An aspartate on one strand of the target sits among the charged and polar side chains of the starting nanobody, with a hydrophobic patch close by. The target is an S-adenosylmethionine-dependent methyltransferase domain-containing protein from a Deltaproteobacteria bacterium. All structures and binding effects here are model predictions, and experiments might show something different.

Target sequence: MRRVDGDSGLDHLAGPAIPDTLVVEEAGLRFLVRPAVGQKTGLFIDQREHRMRVGRCASGTEVINLFAYTGGFSVHAAAAGASRVTTVDIAPDAVADAKENFRLNGIPVDRHVFAVADAFAWKPHHPAGLVVCDPPNLSTGRKSDQRARSAYRDLATEAGRMTAEDGILATASCTARLSMERWTESVAEGLRKCGRWSWLWRAGEPPDHPVAQAHPEGRYLKFALAARLPS

Starting nanobody: QVQLVETGGGSVQAGDSLTLSCAASERISNFRKIGWYRQVPGKEREPVAALYVGIDIPNYADSVEGRFTISRDNAKNTMYLRMSSLKPEDTAVYYCAARPPRGSSRSQYYWGQGTQVTVSS

Co-folded model of the target and the binder:
Amino acid sequence: MRRVDGDSGLDHLAGPAIPDTLVVEEAGLRFLVRPAVGQKTGLFIDQREHRMRVGRCASGTEVINLFAYTGGFSVHAAAAGASRVTTVDIAPDAVADAKENFRLNGIPVDRHVFAVADAFAWKPHHPAGLVVCDPPNLSTGRKSDQRARSAYRDLATEAGRMTAEDGILATASCTARLSMERWTESVAEGLRKCGRWSWLWRAGEPPDHPVAQAHPEGRYLKFALAARLPS
Amino acid sequence: QVQLVETGGGSVQAGDSLTLSCAASERISNFRKIGWYRQVPGKEREPVAALYVGIDIPNYADSVEGRFTISRDNAKNTMYLRMSSLKPEDTAVYYCAARPPRGSSRSQYYWGQGTQVTVSS
């Protein structure tokens, strides 16, 4: 992602005053970022390649983005030619920023859906050709290995039900509690409850991220693409 | 209406290689998924190889993995199935198929007319 606003030129040698909001660029797309809010800027560090990969899956199909936050995956999908993107997040301010991110890229907001809703309870009217499921960390406590596995399994089942035959589920996790192997086993268990699936892509940690080396939080990121096979 | 036309079928000996071609009447990039299916008389059509166009990742039926390769040439609007180490069990009519990108409904595949592949022992 790359900065493009006028205040961005103040990354001078002595460290400029940080504005409340910035507009940054990623793959030719523009995004609103709020530096003082912290975690919400993780967009730069650990998901860029995944957002681009998801975009390549979106042309001509409907897309659902669960736990969408400010719509990073949604903007990539819409810009790549998705017929409709549904952006779901529980935070009203995040959904408002997602709409603004569409506007920053010249994407008509009225052709897409924005829902302030709890993604754990939200249901679409029909399945989509691409579903993105990037939940918050579902891990807590010692006994939560089993609870974390059950949570990712159950969420995978629900996201899988939202995915049309021949569609793709993009699913992620930031948990340190489960290995890539155990997380993918839990997701696969959940997916078997709603159909037949094939893995297309799985990645634990991006191998070439200098920022990830300086900020080890990114080393826990897990990402996978699964295709729903016809019955 | 999308037209798909297979060529390259024929008779070969076990162990030989054969490459099937499928010319599409429109750009391969217009599809979500392209693939090859085969059918033995009296049995249902079964998937052989598939490719999700946007991410360019193939998958294969277990019976052909390591022996068959799906590919495409966007400039020629053509997809291919390179079949090596052919076995008599690979004898079938082979169909190319393409799926439009509509993922929220029961979208239908477009199919070629089929090309016969016969593998003699």
């Amino acid at each position: 992602m790359r900065r493009v606003d006028g205040d961005s030129g103040l990354d001078h040698l002595a460290g400029p005053a940080i504005p409340d909001t910035l507009v940054v660029e990623e793959a030719g797309l523009r995004f609103l970022v709020r530096p003082a809010v912290g975690q919400k800027t993780g967009l730069f560090i650990d998901q860029r390649e995944h957002r681009m990969r998801v975009g390549r899956c979106a042309s001509g199909t409907e897309v659902i983005n669960l736990f969408a936050y400010t719509g990073g995956f949604s903007v990539h999908a819409a810009a790549a030619g998705a017929s409709r993107v549904t952006t779901v997040d529980i935070a009203p301010d995040a959904v408002a920023d997602a709409k603004e991110n569409f506007r920053l890229n010249g994407i008509p907001v009225d052709r897409h859906v924005f829902a302030v809703a709890d993604a754990f309870a939200w249901k679409p009217h029909h399945p989509a050709g691409l579903v993105v499921c990037d939940p918050p960390n579902l891990s807590t406590g010692r006994k939560s290995d089993q609870r974390a596995r059950s949570a990712y399994r159950d969420l995978a089942t629900e996201a899988g039900r939202m995915t049309a035959e021949d569609g793709i589920l993009a699913t992620a996790s930031c948990t340190a509690r489960l290995s890539m192997e155990r997380w993918t086993e839990s997701v696969a268990e959940g997916l078997r409850k709603c159909g037949r699936w094939s893995w297309l892509w799985r990645a634990g940690e991006p191998p070439d991220h200098p920022v990830a080396q300086a900020h080890p939080e990114g080393r826990y990121l897990k990402f996978a693409l699964a295709a729903r096979l016809p019955s | 209406q999308v037209q798909l036309v297979e060529t390259g079928g024929g008779s070969v000996q076990a162990g030989d290689s054969l490459t099937l071609s499928c010319a599409a009447s429109e750009r391969i990039s217009n599809f979500r998924k392209i693939g090859w299916y085969r059918q033995v008389p009296g049995k249902e059509r079964e998937p052989v190889a598939a490719l999700y166009v946007g991410i360019d990742i193939p998958n294969y039926a277990d019976s052909v993995e390591g022996r068959f390769t799906i590919s495409r040439d966007n400039a020629k609007n053509t997809m291919y199935l390179r079949m090596s180490s052919l076995k008599p069990e690979d004898t079938a009519v082979y169909y190319c198929a393409a799926r439009p990108p509509r993922g929220s409904s029961r979208s239908q595949y477009y199919w070629g007319q089929g090309t016969q592949v016969t593998v003699s022992s």

Numbering is sequential along each chain, with no antibody scheme. That aspartate is Asp166. It forms salt bridges with the binder's Lys33 and Arg99 and hydrogen bonds with the binder's Tyr109, while CDR2 covers the target's Ile168, Leu200, Trp201 and Ala227. Each variant is built on and compared with the baseline, the best design so far.

With asparagine in place of Arg32, leucine in place of Gly103, arginine in place of Ser104 and aspartate in place of Ser105, the modelled interface is about as good as before, and the baseline stays. Binder Leu103 packs against the target's Gly129 and Asp166, and Arg104 pairs with the target's Glu62, though near its like-charged Arg84. Meanwhile, Asn32 gives up the arginine's backbone hydrogen bonds, binder Tyr52 and Arg99 lose theirs, and Asp105 has no stable partner. Gains and losses may cancel.

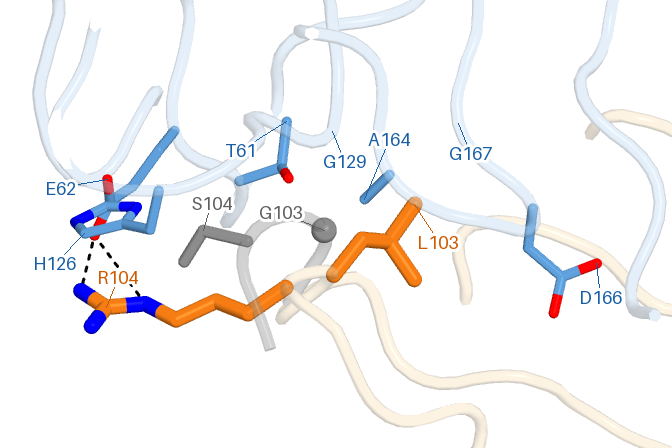
Arginine in place of Ser104 and leucine in place of Gly103 near target Glu62, Gly129 and Asp166, with old side chains gray, new ones orange and target residues blue. In every panel, a dashed line is a polar contact in that particular model; a bond that most other predictions lack is treated as absent in the text.

Serine in place of Gly103, in CDR3, is expected to enhance affinity and is carried forward. Glycine only grazes the target, whereas serine packs against its Ala128 and hydrogen bonds to its Gly129 backbone. Having a side chain that reaches this loop probably helps.

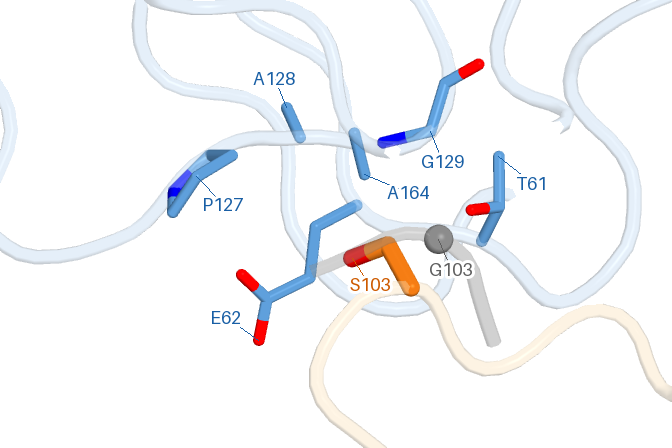
Serine in place of Gly103, with target Pro127, Ala128 and Gly129.

Isoleucine in place of Asn59, in CDR2, makes the modelled interaction stronger and joins the baseline. A hydrogen bond to the target's Ser198 gives way to packing on Ser198 and Leu200, while binder Ser103 loses touch with Ala128. Covering more of the hydrophobic patch seems worth more than an exposed hydrogen bond that water could also supply.

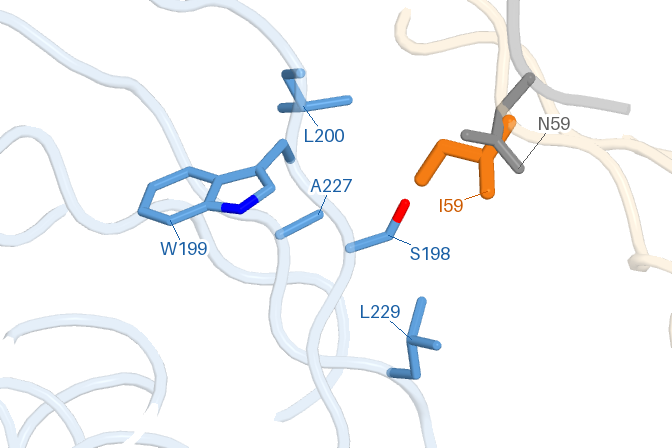
Isoleucine in place of Asn59, with target Ser198 and Leu200.

Leucine in place of Ser103 performs about the same in silico and is not adopted. In the current baseline, the serine hydrogen bonds to the target's Thr61 and Glu62 backbone. Leucine packs on Gly129 and Asp166 instead, and binder Arg32 regains packing on the target's Ile168. Polar and nonpolar contacts appear comparably useful here.

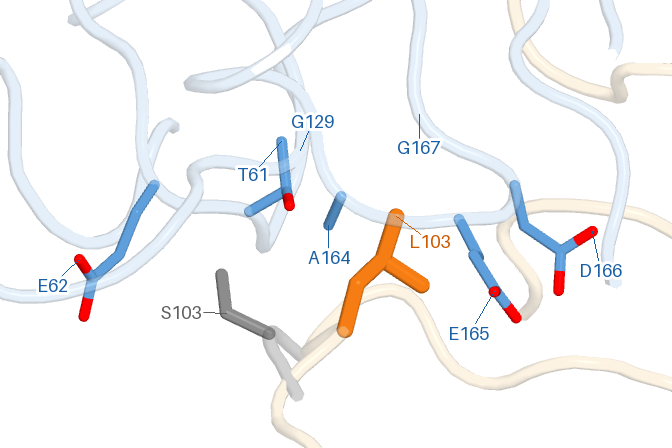
Leucine in place of Ser103, with target Thr61, Glu62, Gly129 and Asp166.

Aspartate in place of Gly54 is expected to reduce affinity, so glycine stays. Both only brush the target's Arg56, and the aspartate also skims its Ser59 without forming a salt bridge. The contacts do not explain the loss, though CDR2 may need glycine's backbone freedom.

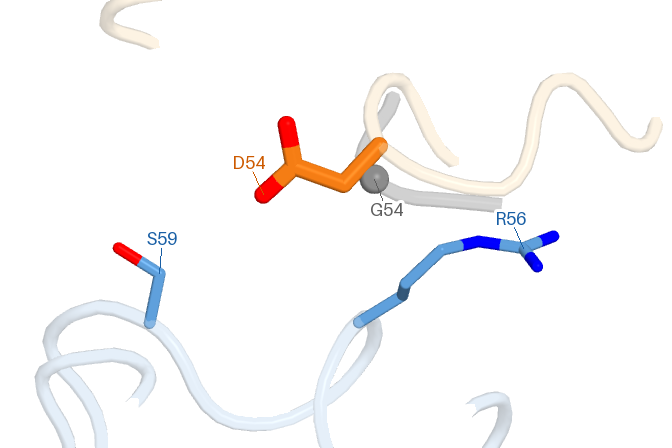
Aspartate in place of Gly54, with target Arg56 and Ser59.

With asparagine in place of Tyr52, the modelled interface deteriorates sharply, and the baseline is retained. This CDR2 tyrosine hydrogen bonds to the backbone of the target's Asp166 and packs against Asp166, Ile168, Leu200 and Ala227. The variant cannot be placed reliably on the target, plausibly because a short amide cannot fill the ring's space.

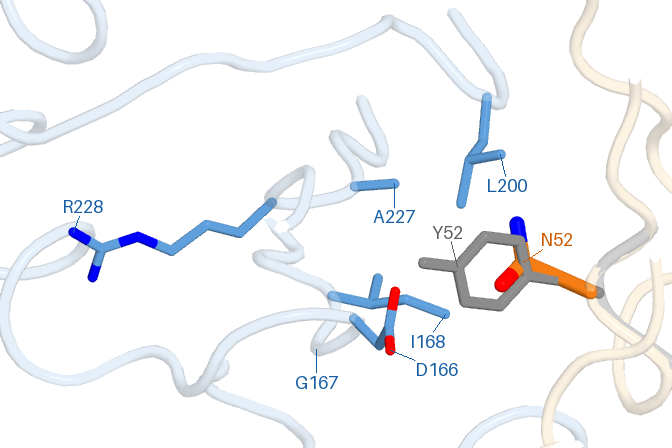
Asparagine in place of Tyr52, laid onto the earlier design's pose, with target Asp166, Ile168, Leu200 and Ala227.

Phenylalanine in place of Ile55 underperforms badly in silico and is dropped. Isoleucine rests on the target's helix at Arg56 and Cys57, while the ring lies against Arg53, Leu200, Trp201 and Leu225. Binder Arg32 and Ser103 also pick up contacts, so the size of the loss is hard to explain. An aromatic ring may fit this spot poorly.

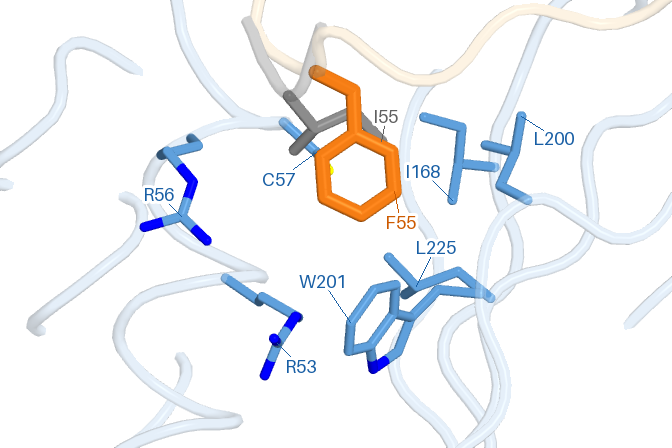
Phenylalanine in place of Ile55, with target Arg53, Arg56, Cys57, Leu200 and Trp201.

Phenylalanine in place of Tyr52 makes the modelled interaction weaker, so tyrosine remains. The ring keeps the same packing partners but cannot hydrogen bond to the target's Asp166 backbone, and a bond there from binder Arg32 does not make up for it. Since the loss is milder than with asparagine, both ring and hydroxyl probably contribute.

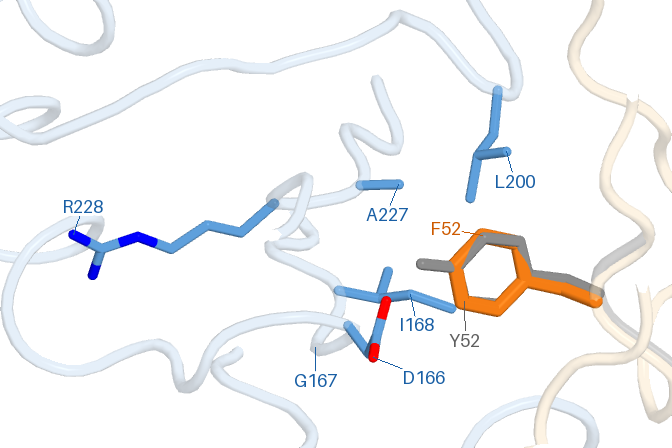
Phenylalanine in place of Tyr52, with target Asp166, Ile168, Leu200 and Ala227.

Glycine in place of Arg32, Ile55 and Ser105, together with leucine in place of Ser104, is expected to reduce affinity greatly, and none is kept. No dependable binding pose emerges. Arg32 had bonded to the backbone of the target's Cys57 and Gly129, and Ile55 had packed on its helix, while the serines made only glancing contact. Removing the larger side chains is a likely cause, but no substitution is isolated.

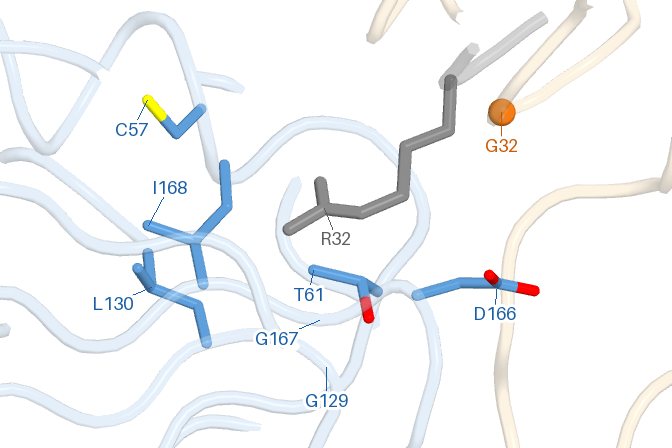
Glycine in place of Arg32, with target Cys57, Gly129 and Ile168.

With phenylalanine in place of Arg32, aspartate in place of Arg102, leucine in place of Ser103 and glycine in place of Ser107, the modelled interface improves, and all four enter the baseline. In CDR1, Phe32 trades backbone hydrogen bonds for packing on the target's Thr61 and Ile168. Leu103 covers the target's Gly129, Ala164 and Asp166, and binder Pro101 adds packing on Thr61. Position 102 still only grazes the target's Gly60, and position 107 loses a hydrogen bond to Asp166. Better nonpolar packing may explain the gain, but the credit belongs to the group, as Leu103 alone was neutral.

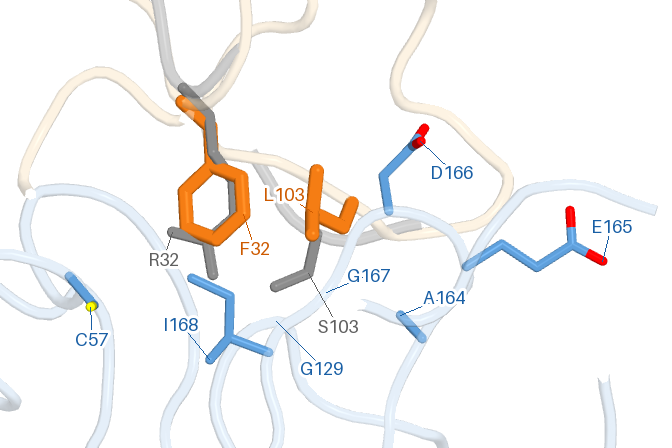
Phenylalanine in place of Arg32 and leucine in place of Ser103, with target Gly129, Ala164, Asp166 and Ile168.

A variant with serine in place of Asn30, tryptophan in place of Phe32, glycine in place of Pro100 and arginine in place of Pro101 underperforms in silico and is set aside. Trp32 touches more of the target and bonds to its Asp166 backbone, and Arg101 bonds to its Ser59 backbone. Positions 30 and 100 make no lasting contact either way. However, binder Tyr52 loses its hydrogen bond and binder Ile59 leaves the target's Leu200. Those losses, or a looser CDR3 without the prolines, could be responsible.

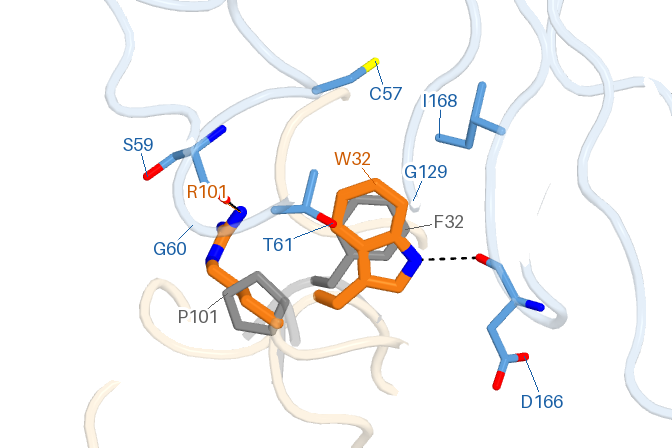
Tryptophan in place of Phe32 and arginine in place of Pro101, with target Ser59, Thr61, Asp166 and Ile168.

Tryptophan in place of Ile55 gives a weaker modelled interaction, so isoleucine stays. The indole keeps the target's Cys57, leaves Arg56 and reaches Arg53, Val54, Ile168 and Leu225. Both aromatics thus touch more and fare worse. Tryptophan costs less than the smaller phenylalanine, which suggests that shape matters beyond bulk alone.

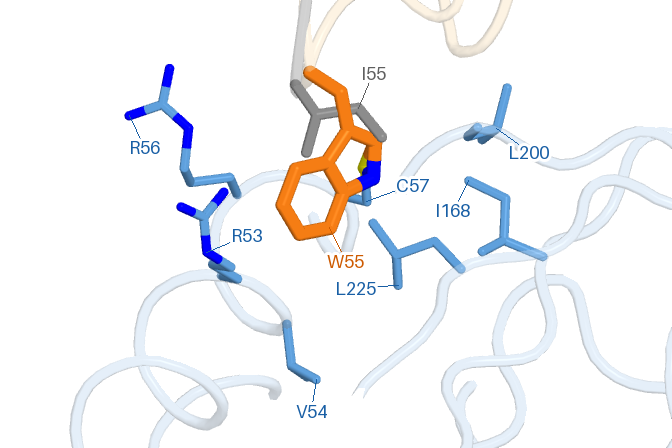
Tryptophan in place of Ile55, with target Arg53, Arg56, Cys57, Ile168 and Leu225.

Tyrosine in place of Phe32 leaves predicted affinity essentially unchanged, and the baseline holds. The ring still packs on the target's Thr61 and Ile168, adds Cys57, and hydrogen bonds to the backbone of Cys57 and Gly129. Those bonds may only repay the cost of taking the hydroxyl out of water.

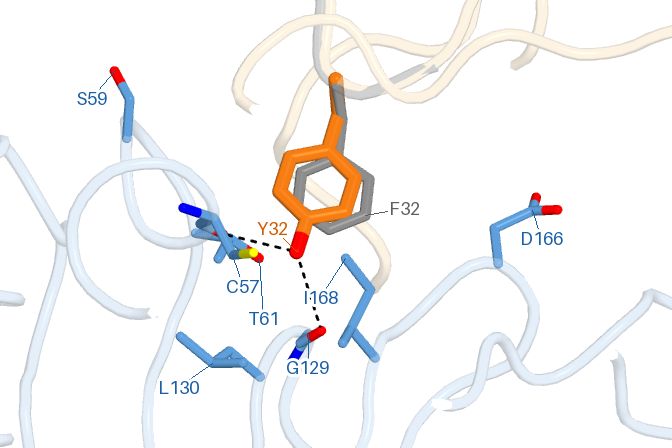
Tyrosine in place of Phe32, with target Cys57, Thr61, Gly129 and Ile168.

Threonine in place of Ile57 is about level with the baseline in silico and is not taken up. It loses the target's Trp201 but still packs on Leu200 and bonds to that residue's backbone, while binder Ile55 gains the target's Leu225. The new contacts plausibly offset the lost one.

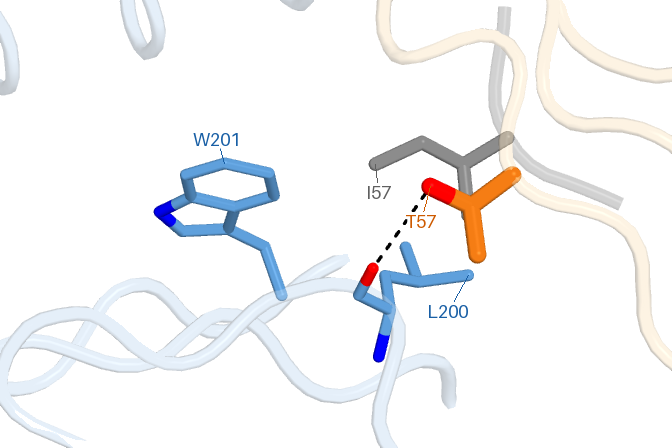
Threonine in place of Ile57, with target Leu200 and Trp201.

With arginine in place of Tyr109, the modelled interaction holds steady, and tyrosine is kept. A salt bridge to the target's Asp166 replaces hydrogen bonding and packing there. With binder Lys33 and Arg99 already pairing with that carboxylate, more positive charge may add little.

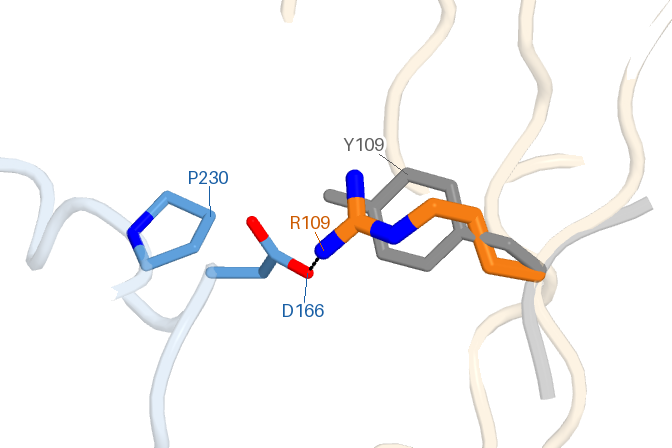
Arginine in place of Tyr109, with target Asp166 and Pro230.

The best design overall carries Phe32, Ile59, Asp102, Leu103 and Gly107. It far outperforms the starting nanobody in silico, and its interface is predicted with confidence.

Final nanobody: QVQLVETGGGSVQAGDSLTLSCAASERISNFFKIGWYRQVPGKEREPVAALYVGIDIPIYADSVEGRFTISRDNAKNTMYLRMSSLKPEDTAVYYCAARPPDLSSRGQYYWGQGTQVTVSS

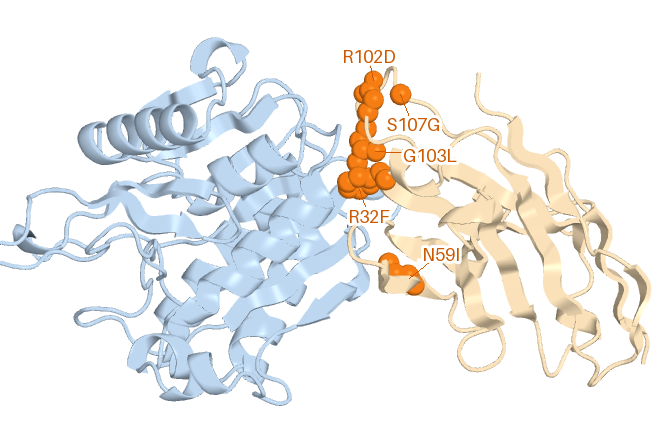
The whole final complex, with the target pale blue, the binder pale orange and side chains that differ from the start as orange spheres.

For this target, the predictions favor surrounding its Asp166 with polar partners and covering the nearby hydrophobic patch. Binder Lys33 and Arg99 supply salt bridges, though neither was varied, and position 109 accepts tyrosine or arginine. Position 52 needs tyrosine, apparently for both ring and hydroxyl. Isoleucine is preferred at 55 against the target's helix and at 59 against its Leu200, while 57 takes isoleucine or threonine. Phenylalanine or tyrosine suits 32 over the target's Ile168, and serine or leucine suits 103, with Pro101 resting on the target's Gly60 and Thr61.

The predictions argue against aromatics at 55, aspartate at 54, and losing the ring or hydroxyl at 52. Less certainly, since these changes came in groups, they also discourage glycine at 32 and 55 and replacing the CDR3 prolines.